# Mutating a nanobody against RNA polymerase subunit omega

The target was the omega subunit of DNA-directed RNA polymerase from Bacillota, or possibly one domain of it: MMIYPPIDKLVDKTGCKYALVIATAKRAKYLAEKKADMLEELNDTPISYAAKEIYDGKVEIKYGD

The starting binder was this nanobody (VHH): QVQLVESGGGLVQAGGSLRLSCAASGASSYIDMWTWFRQAPGKEREFVAAVLSDYDETTYLPSVKGRFTISRDNAKNTVYLQMSSLKPEDTAVYYCGGLSSLDDSGTHFRFYWGQGTQVTVSS

The predicted pose of the binder on its target:
Amino acid sequence: MMIYPPIDKLVDKTGCKYALVIATAKRAKYLAEKKADMLEELNDTPISYAAKEIYDGKVEIKYGD
Amino acid sequence: QVQLVESGGGLVQAGGSLRLSCAASGASSYIDMWTWFRQAPGKEREFVAAVLSDYDETTYLPSVKGRFTISRDNAKNTVYLQMSSLKPEDTAVYYCGGLSSLDDSGTHFRFYWGQGTQVTVSS
């Protein structure tokens, strides 16, 4: 669940939650399409694996200004 | 880099309608998820609505559900917020936001927001 900290108070926590959901979905789609063999060997799902990557900080969301 | 520019704000009577627009420009400016936030004087910024570019999935702040509609036009790289049945409590600066993938593997993203547009609803 680690995300890049909000740049300032103008970044709503609700926006950060939705950004995480979308990032997880996009990463999971990539894993399902390009890494299916790896997931089968690990007996894991694209969504579950992507969520772990988000939690481990392997997916980065930068907040722009 | 992506720039988001809001327009369409203004003064409107209670019960009226207003349509906000927000266009994204810049190289590689595909937006995966569009959002609207608002900030009233003396209050914290709050989420208003979101829509995905690839699906007709939308989410709304409960107090605006049924009155506001978020939509997007992928060809114009633009998001809209149609506001109806406006109330004085809707008075705020409205900000457009957008999440963009920076790579094909889904490991780098950037969230952008615009400068805001004022909406004032008089009683």

The site combined a helical face of the target, including Tyr18, Ile22, Ala23, Lys26, Arg27, Lys29 and Tyr30, with a strand running from Glu60 to Tyr63. The binder's CDR3 paired with that strand through backbone hydrogen bonds, while all three CDRs and some framework residues met the helix.

Every structure and binding effect described here was computed, not measured. Numbering is sequential along each chain, with no antibody scheme applied. Each candidate was made from the best binder so far, called the template.

## Candidate 1: position 109

The first mutation put leucine in place of Phe109 in CDR3. The phenylalanine lay against target Ala23, Lys26, Val59 and Ile61, and its backbone paired with target Glu60 and Lys62. If this mutation went ahead, the prediction ran, the template would remain the better binder, so it was dropped. The candidate could not be placed reliably on the target, which left no new contacts to interpret.

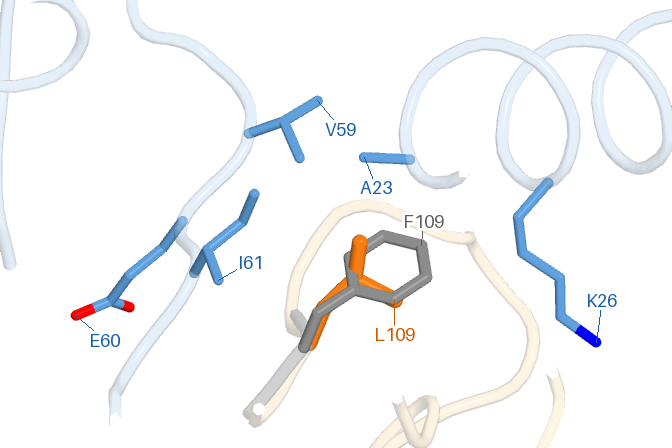
Leucine (orange) in place of Phe109 (gray), with target Ala23, Lys26, Val59, Glu60 and Ile61 in blue. Dashes in these pictures mark polar contacts in a single prediction; the text goes by what most predictions agree on, which may be fewer bonds.

## Candidate 2: positions 33 and 104

Asparagine went in place of Met33 in CDR1, and tyrosine in place of Asp104 in CDR3. The methionine had rested on target Tyr18 and Ile22, while the aspartate only grazed target Tyr30. The binder carrying both was predicted to outperform the template, and replaced it.

Asn33 kept the contact with target Ile22, and Tyr104 settled against target Tyr30. That aromatic pairing may have helped, but neither mutation was tested alone.

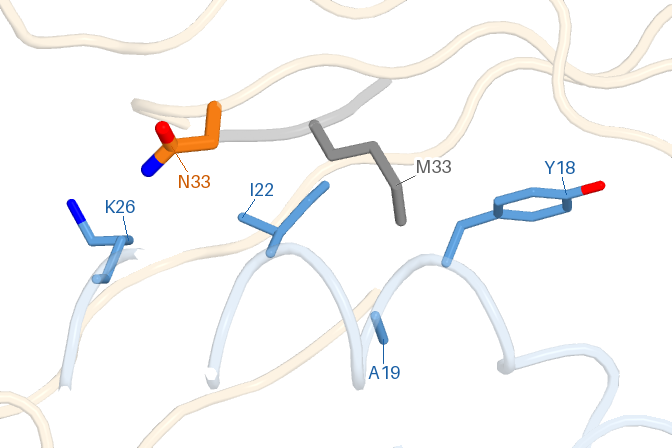
Asparagine in place of Met33, with target Tyr18, Ala19, Ile22 and Lys26.

## Candidate 3: position 54

This candidate had glutamate in place of Asp54, a CDR2 residue salt-bridged to target Lys29. Once it was introduced, the modelled interaction stayed about as strong, and the template stood. Glu54 bridged to target Lys26 instead, and binder Tyr55 met target Lys29. Trading one lysine for another was probably an even exchange.

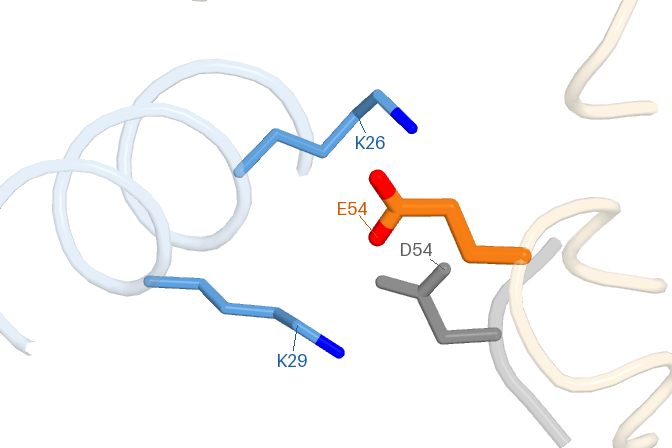
Glutamate in place of Asp54, with target Lys26 and Lys29.

## Candidate 4: positions 99 and 105

Phenylalanine went in place of both Leu99 and Ser105 in CDR3. The leucine had touched target Ile22, and the serine lay on target Tyr30, with a backbone hydrogen bond to target Arg27. Per the model, the pair probably left affinity about the same, and it was not kept.

Phe99 spread across target Ala19, Ile22, Ala23 and Lys26, while Phe105 repeated the serine's contacts. There seemed to be room for more bulk, but no net reward for it.

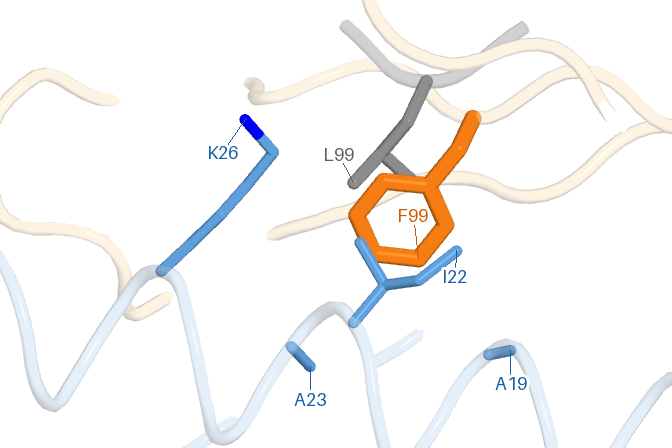
Phenylalanine in place of Leu99, with target Ala19, Ile22, Ala23 and Lys26.

## Candidate 5: positions 105 and 110

Next came glutamate in place of Ser105, beside target Arg27 and Tyr30, and tyrosine in place of Arg110. The arginine had lain along target Lys62, Gly64 and Asp65, hydrogen-bonding to the glycine's backbone. The call was that predicted binding went down, so the template stayed.

Glu105 preserved the serine's contacts. Tyr110 covered target Lys62, Tyr63 and Gly64 without the hydrogen bond, and binder Trp113 left target Tyr63. Those losses may have outweighed any relief from removing a positive charge beside the lysine.

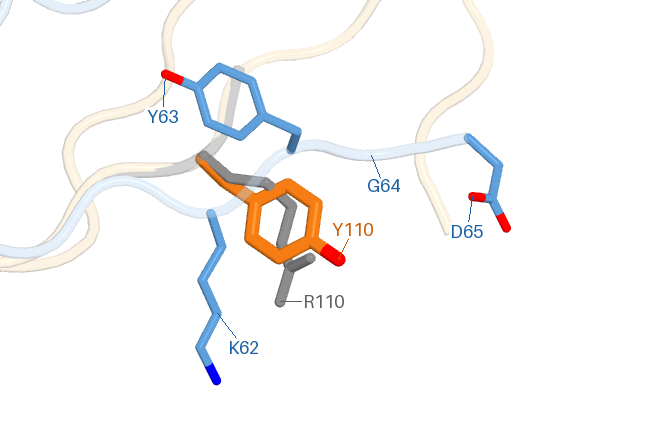
Tyrosine in place of Arg110, with target Lys62, Tyr63, Gly64 and Asp65.

## Candidate 6: positions 33 and 54

Glutamate went in place of Asn33, which touched target Ile22, and tyrosine in place of Asp54, the partner of target Lys29. If both were adopted, the template was expected to be the better binder, so neither was kept. Glu33 still met the isoleucine, but Tyr54 found no lasting contact. A lost salt bridge and a charge beside a hydrophobic residue were both plausible costs.

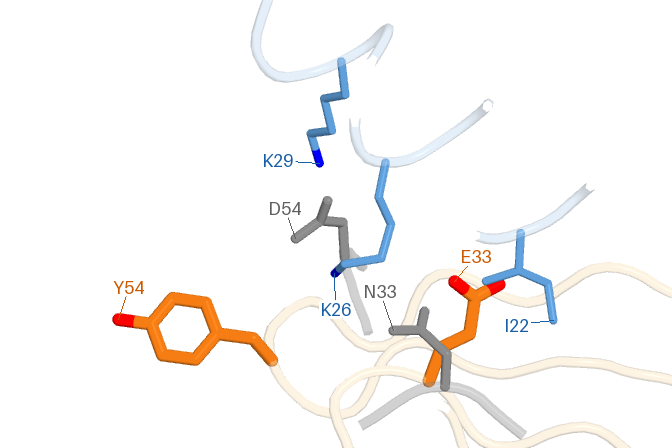
Glutamate in place of Asn33 and tyrosine in place of Asp54, with target Ile22, Lys26 and Lys29.

## Candidate 7: positions 33 and 109

This pair put glycine in place of Asn33, next to target Ile22, and leucine in place of Phe109, which spanned the target's helix and strand. The resulting binder fell far short of the template in predicted binding and was discarded.

Leu109 held the strand but missed target Ala23 and Lys26, and Gly33 hardly reached target Ile22. Nearby CDR3 residues also lost packing on target Arg27 and Tyr30, suggesting that the ring had helped seat the loop against the helix.

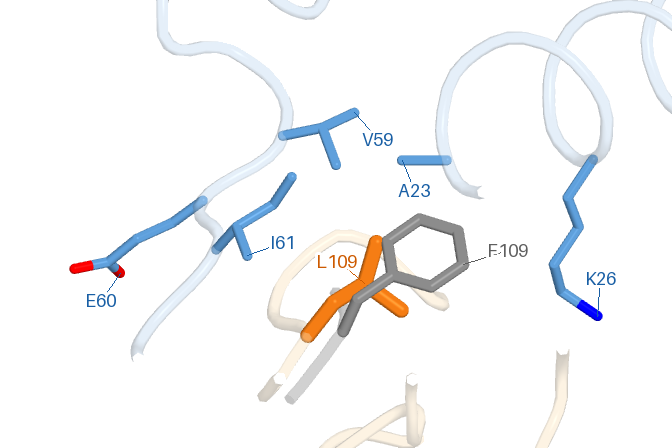
Leucine in place of Phe109, with target Ala23, Lys26, Val59, Glu60 and Ile61.

## Candidate 8: positions 52 and 106

Aspartate went in place of Leu52 in CDR2, and tyrosine in place of Gly106 in CDR3. The leucine had only brushed target Ile22, as the glycine had target Arg27 and Val59. Once both were introduced, the modelled interaction strengthened, and this became the template.

Asp52 formed a salt bridge with target Lys26, as did binder Asp54. Tyr106 lay against target Lys26 and Tyr30, while binder Tyr104 lost its packing on the latter. Lysine offers both a charged tip and a hydrocarbon stem, and the pair may have worked by engaging each.

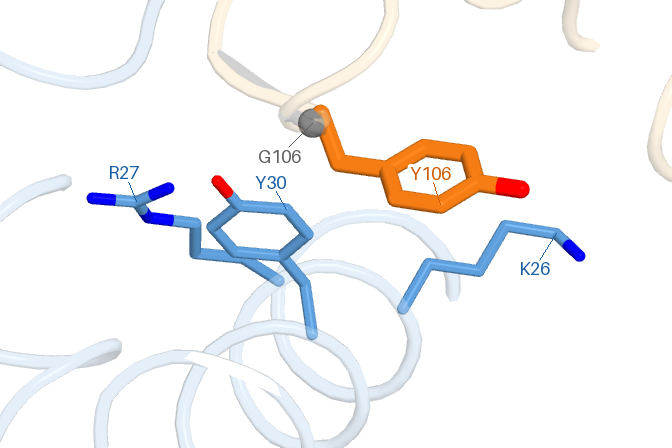
Tyrosine in place of Gly106, with target Lys26, Arg27 and Tyr30.

## Candidate 9: positions 105 and 111

This candidate had valine in place of Ser105, beside target Arg27 and Tyr30, and serine in place of Phe111. The phenylalanine had covered target Gly15, Ala19 and Tyr63, its backbone paired with target Lys62 and Gly64. Per the model, the mutations probably lowered affinity sharply, and both were dropped. No dependable bound structure emerged, so blaming the missing ring was only a chemical guess.

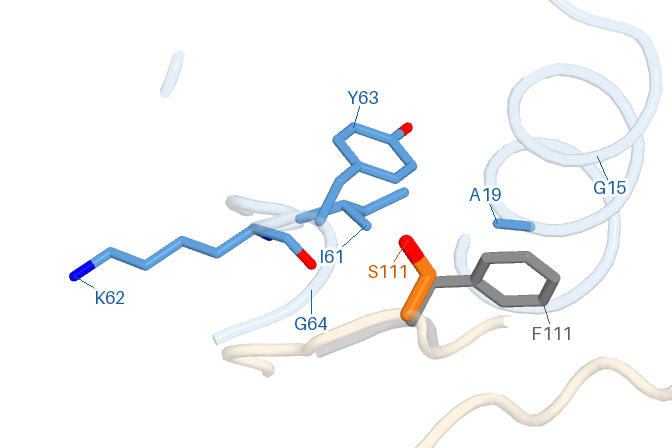
Serine in place of Phe111, overlaid on the template's pose, with target Gly15, Ala19 and Ile61 through Gly64.

## Candidate 10: position 109

Alanine went in place of Phe109, whose ring sat among target Ala23, Lys26, Val59 and Ile61. The call here was a large drop in predicted binding, and the template stayed. Ala109 retained the backbone hydrogen bonds but none of the packing, and binder Phe37 lost target Thr14 and Gly15. Strand pairing apparently could not make up for an unfilled hydrophobic pocket.

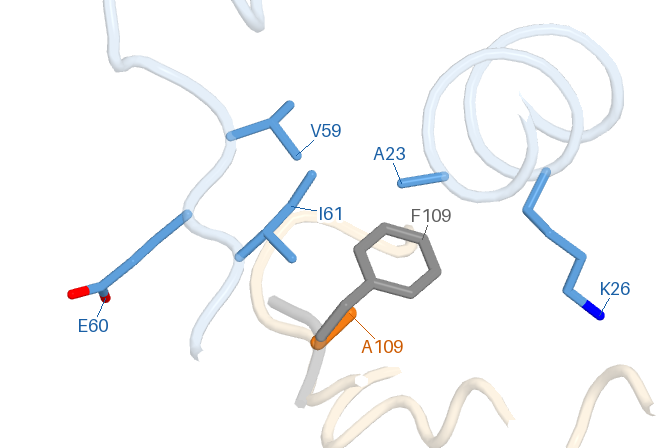
Alanine in place of Phe109, with target Ala23, Lys26, Val59, Glu60 and Ile61.

## Candidate 11: position 105

This mutation put glycine in place of Ser105, which contacted target Arg27 and Tyr30. If it went ahead, the template would be roughly matched in predicted binding, so serine remained. Gly105 gave up the tyrosine contact but kept the backbone hydrogen bond to the arginine, suggesting that the serine side chain contributed little.

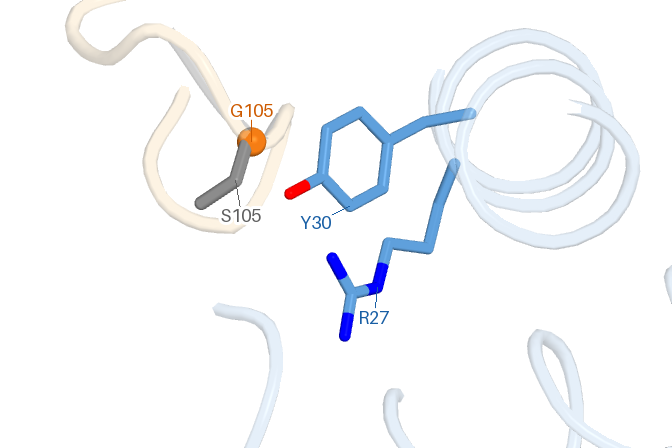
Glycine in place of Ser105, with target Arg27 and Tyr30.

## Candidate 12: position 101

Alanine went in place of Ser101, a CDR3 residue with no persistent target contact. The binder carrying it was predicted to outperform the template and took over that role.

Ala101 made no steady contact either. Elsewhere, binder Asn33 and Ser53 gained hydrogen bonds to target Tyr18 and Lys26 respectively, and binder Asp54 bridged to target Lys29. A shift in loop conformation was possible, but no direct contact explained the gain.

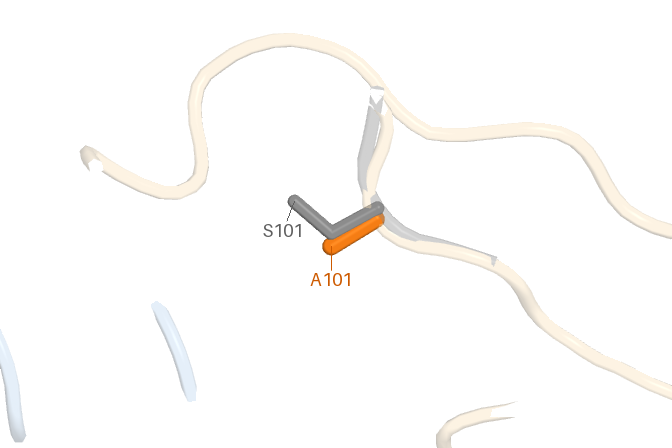
Alanine in place of Ser101, with no target residue near enough to draw.

## Candidate 13: position 108

This candidate had threonine in place of His108, which only skimmed target Glu60. Once it was introduced, the computed interaction weakened, so histidine was retained. Thr108 lightly touched target Glu60 and Lys62, which explained little. Farther away, binder Asn33 lost its hydrogen bond to target Tyr18, and framework Arg45 lost its bonds to target Asp12 and Thr14, so the effect may have been indirect.

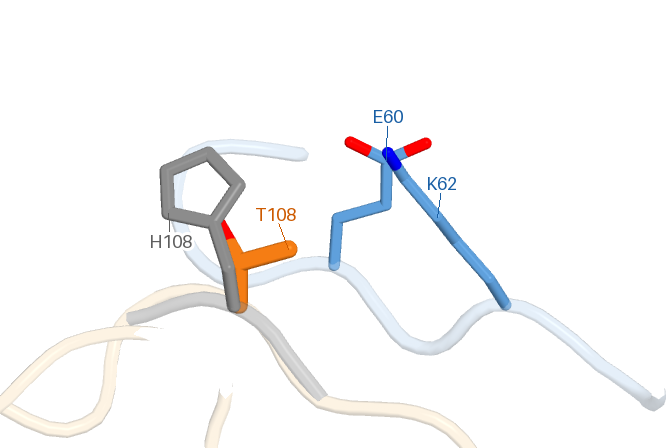
Threonine in place of His108, with target Glu60 and Lys62.

## Candidate 14: positions 111 and 112

Isoleucine went in place of Phe111, which covered target Gly15, Ala19 and Tyr63, and aspartate in place of Tyr112, which rested on target Gly64. Per the model, affinity probably fell, and the template was unchanged.

Ile111 kept the strand pairing but missed target Gly15. Asp112 scarcely reached target Gly64, to which binder Arg110 also lost its hydrogen bond. Removing both rings may have loosened this end of CDR3.

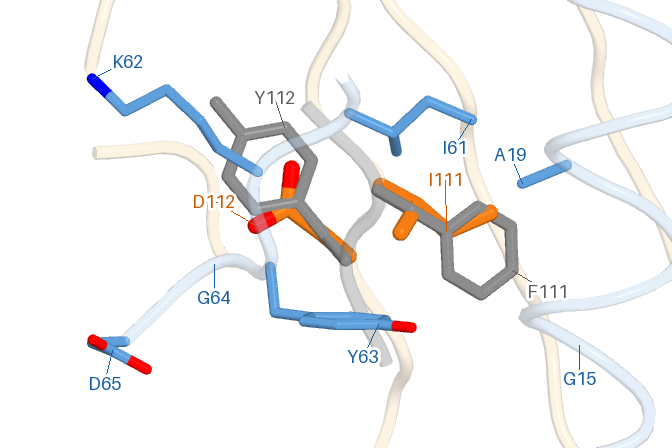
Isoleucine in place of Phe111 and aspartate in place of Tyr112, with target Gly15, Ala19 and Ile61 through Asp65.

## Candidate 15: positions 33 and 104

Here phenylalanine stood in place of Asn33, and leucine in place of Tyr104. The asparagine had touched target Tyr18 and Ile22, hydrogen-bonding to the former, while Tyr104 by now only grazed target Tyr30. The call was lower predicted binding, and neither mutation was kept.

Phe33 met only the isoleucine, Leu104 remained peripheral, and binder Arg45 lost its bonds to target Asp12 and Thr14. Phenylalanine's inability to replace the asparagine's hydrogen bond may have contributed.

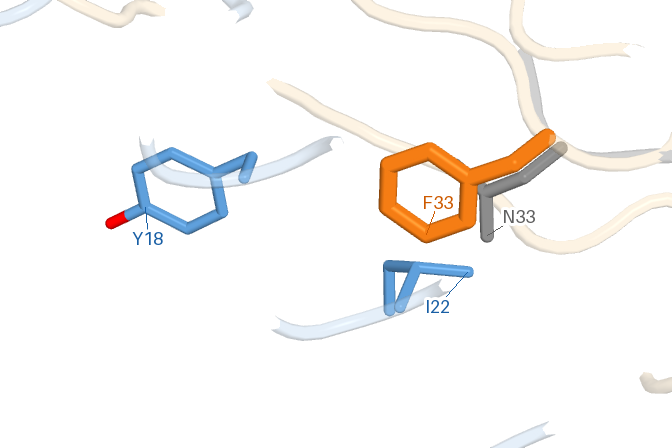
Phenylalanine in place of Asn33, with target Tyr18 and Ile22.

## Candidate 16: positions 106 and 111

Glutamate went in place of Tyr106, then lying on target Lys26 and Arg27, and tyrosine in place of Phe111, on target Gly15, Ala19 and Tyr63. If these went ahead, the template was expected to be much the better binder, so it stayed.

Tyr111 reproduced the phenylalanine's contacts, whereas Glu106 made only glancing ones despite its complementary charge. Lost packing at position 106 seemed the likelier cause, though a penalty for the new hydroxyl at 111 could not be excluded.

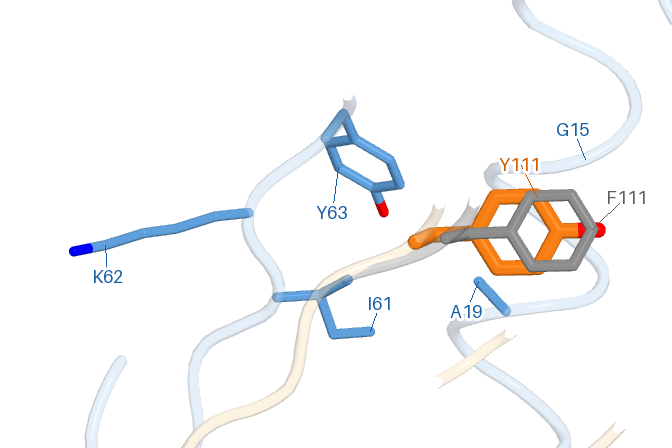
Tyrosine in place of Phe111, with target Gly15, Ala19, Ile61, Lys62 and Tyr63.

## Candidate 17: positions 109 and 110

This pair put valine in place of Phe109, between the target's helix and strand, and glutamate in place of Arg110, along target Lys62, Gly64 and Asp65. The binder carrying them was predicted to underperform the template by a wide margin and was set aside.

Val109 kept its backbone bonds, but its side chain reached only target Ile61. Glu110 touched only target Lys62, without forming a salt bridge. An underfilled pocket fitted the earlier results at 109, although the charge reversal may have added to the loss.

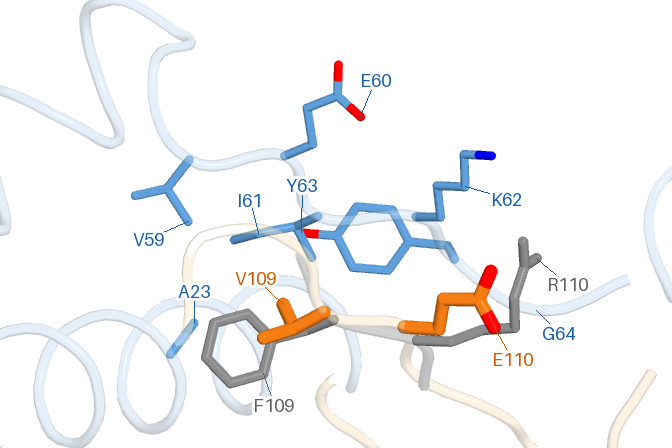
Valine in place of Phe109 and glutamate in place of Arg110, with target Ala23 and Val59 through Gly64.

## Candidate 18: position 32

Glutamate went in place of Asp32, a CDR1 residue resting against target Lys26. Once it was introduced, the predicted interaction was essentially unaltered, and aspartate stayed. Glu32 formed a salt bridge with that lysine, while binder Tyr106 lost its packing on target Arg27. With binder Asp52 already pairing with the lysine, another bridge may have added little.

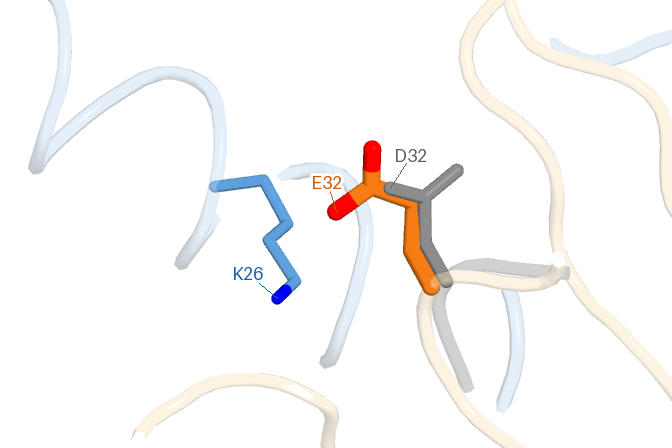
Glutamate in place of Asp32, with target Lys26.

## The resulting design

The best design overall was candidate 12: QVQLVESGGGLVQAGGSLRLSCAASGASSYIDNWTWFRQAPGKEREFVAAVDSDYDETTYLPSVKGRFTISRDNAKNTVYLQMSSLKPEDTAVYYCGGLSALDYSYTHFRFYWGQGTQVTVSS

It carried asparagine in place of Met33, aspartate in place of Leu52, alanine in place of Ser101, and tyrosine in place of both Asp104 and Gly106. It was predicted to bind far better than the starting nanobody, with a confidently modelled interface.

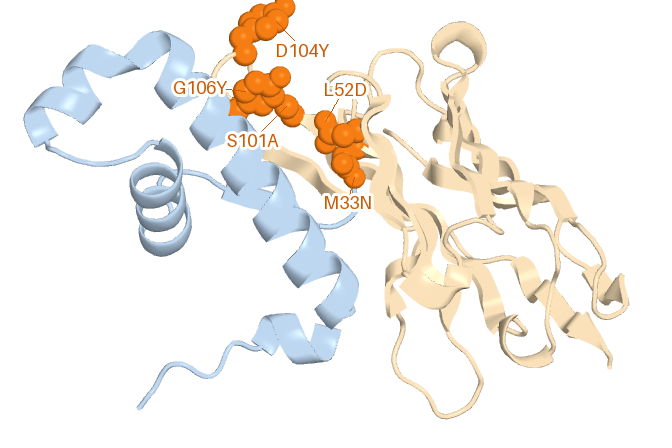
The whole final complex, with the target pale blue, the binder pale orange and side chains that differ from the start as orange spheres.

## What this target wanted from a binder

The predictions favored a CDR3 that paired with the target's strand through the backbones of binder residues 107, 109 and 111, with large hydrophobic side chains reaching toward the helix. The evidence was clearest for Phe109, where leucine alone lowered predicted binding and alanine lowered it greatly. Phe111 looked important too, though it was only ever changed alongside another residue.

Along the helix, the favored binder set acidic Asp52 and Asp54 against target Lys26 and Lys29, aromatic Tyr106 against target Lys26 and Arg27, and the neutral amide of Asn33 beside target Tyr18. Alanine at binder position 101 and histidine at 108 were preferred despite little direct contact, while position 105 tolerated glycine.

The predictions argued against shrinking binder Phe109 and, less directly, against removing the rings at 106 and 111, the acid at 54 or the arginine at 110. Extra contacts were not enough in themselves, since neither added bulk at 99 and 105 nor another salt bridge from 32 improved predicted binding.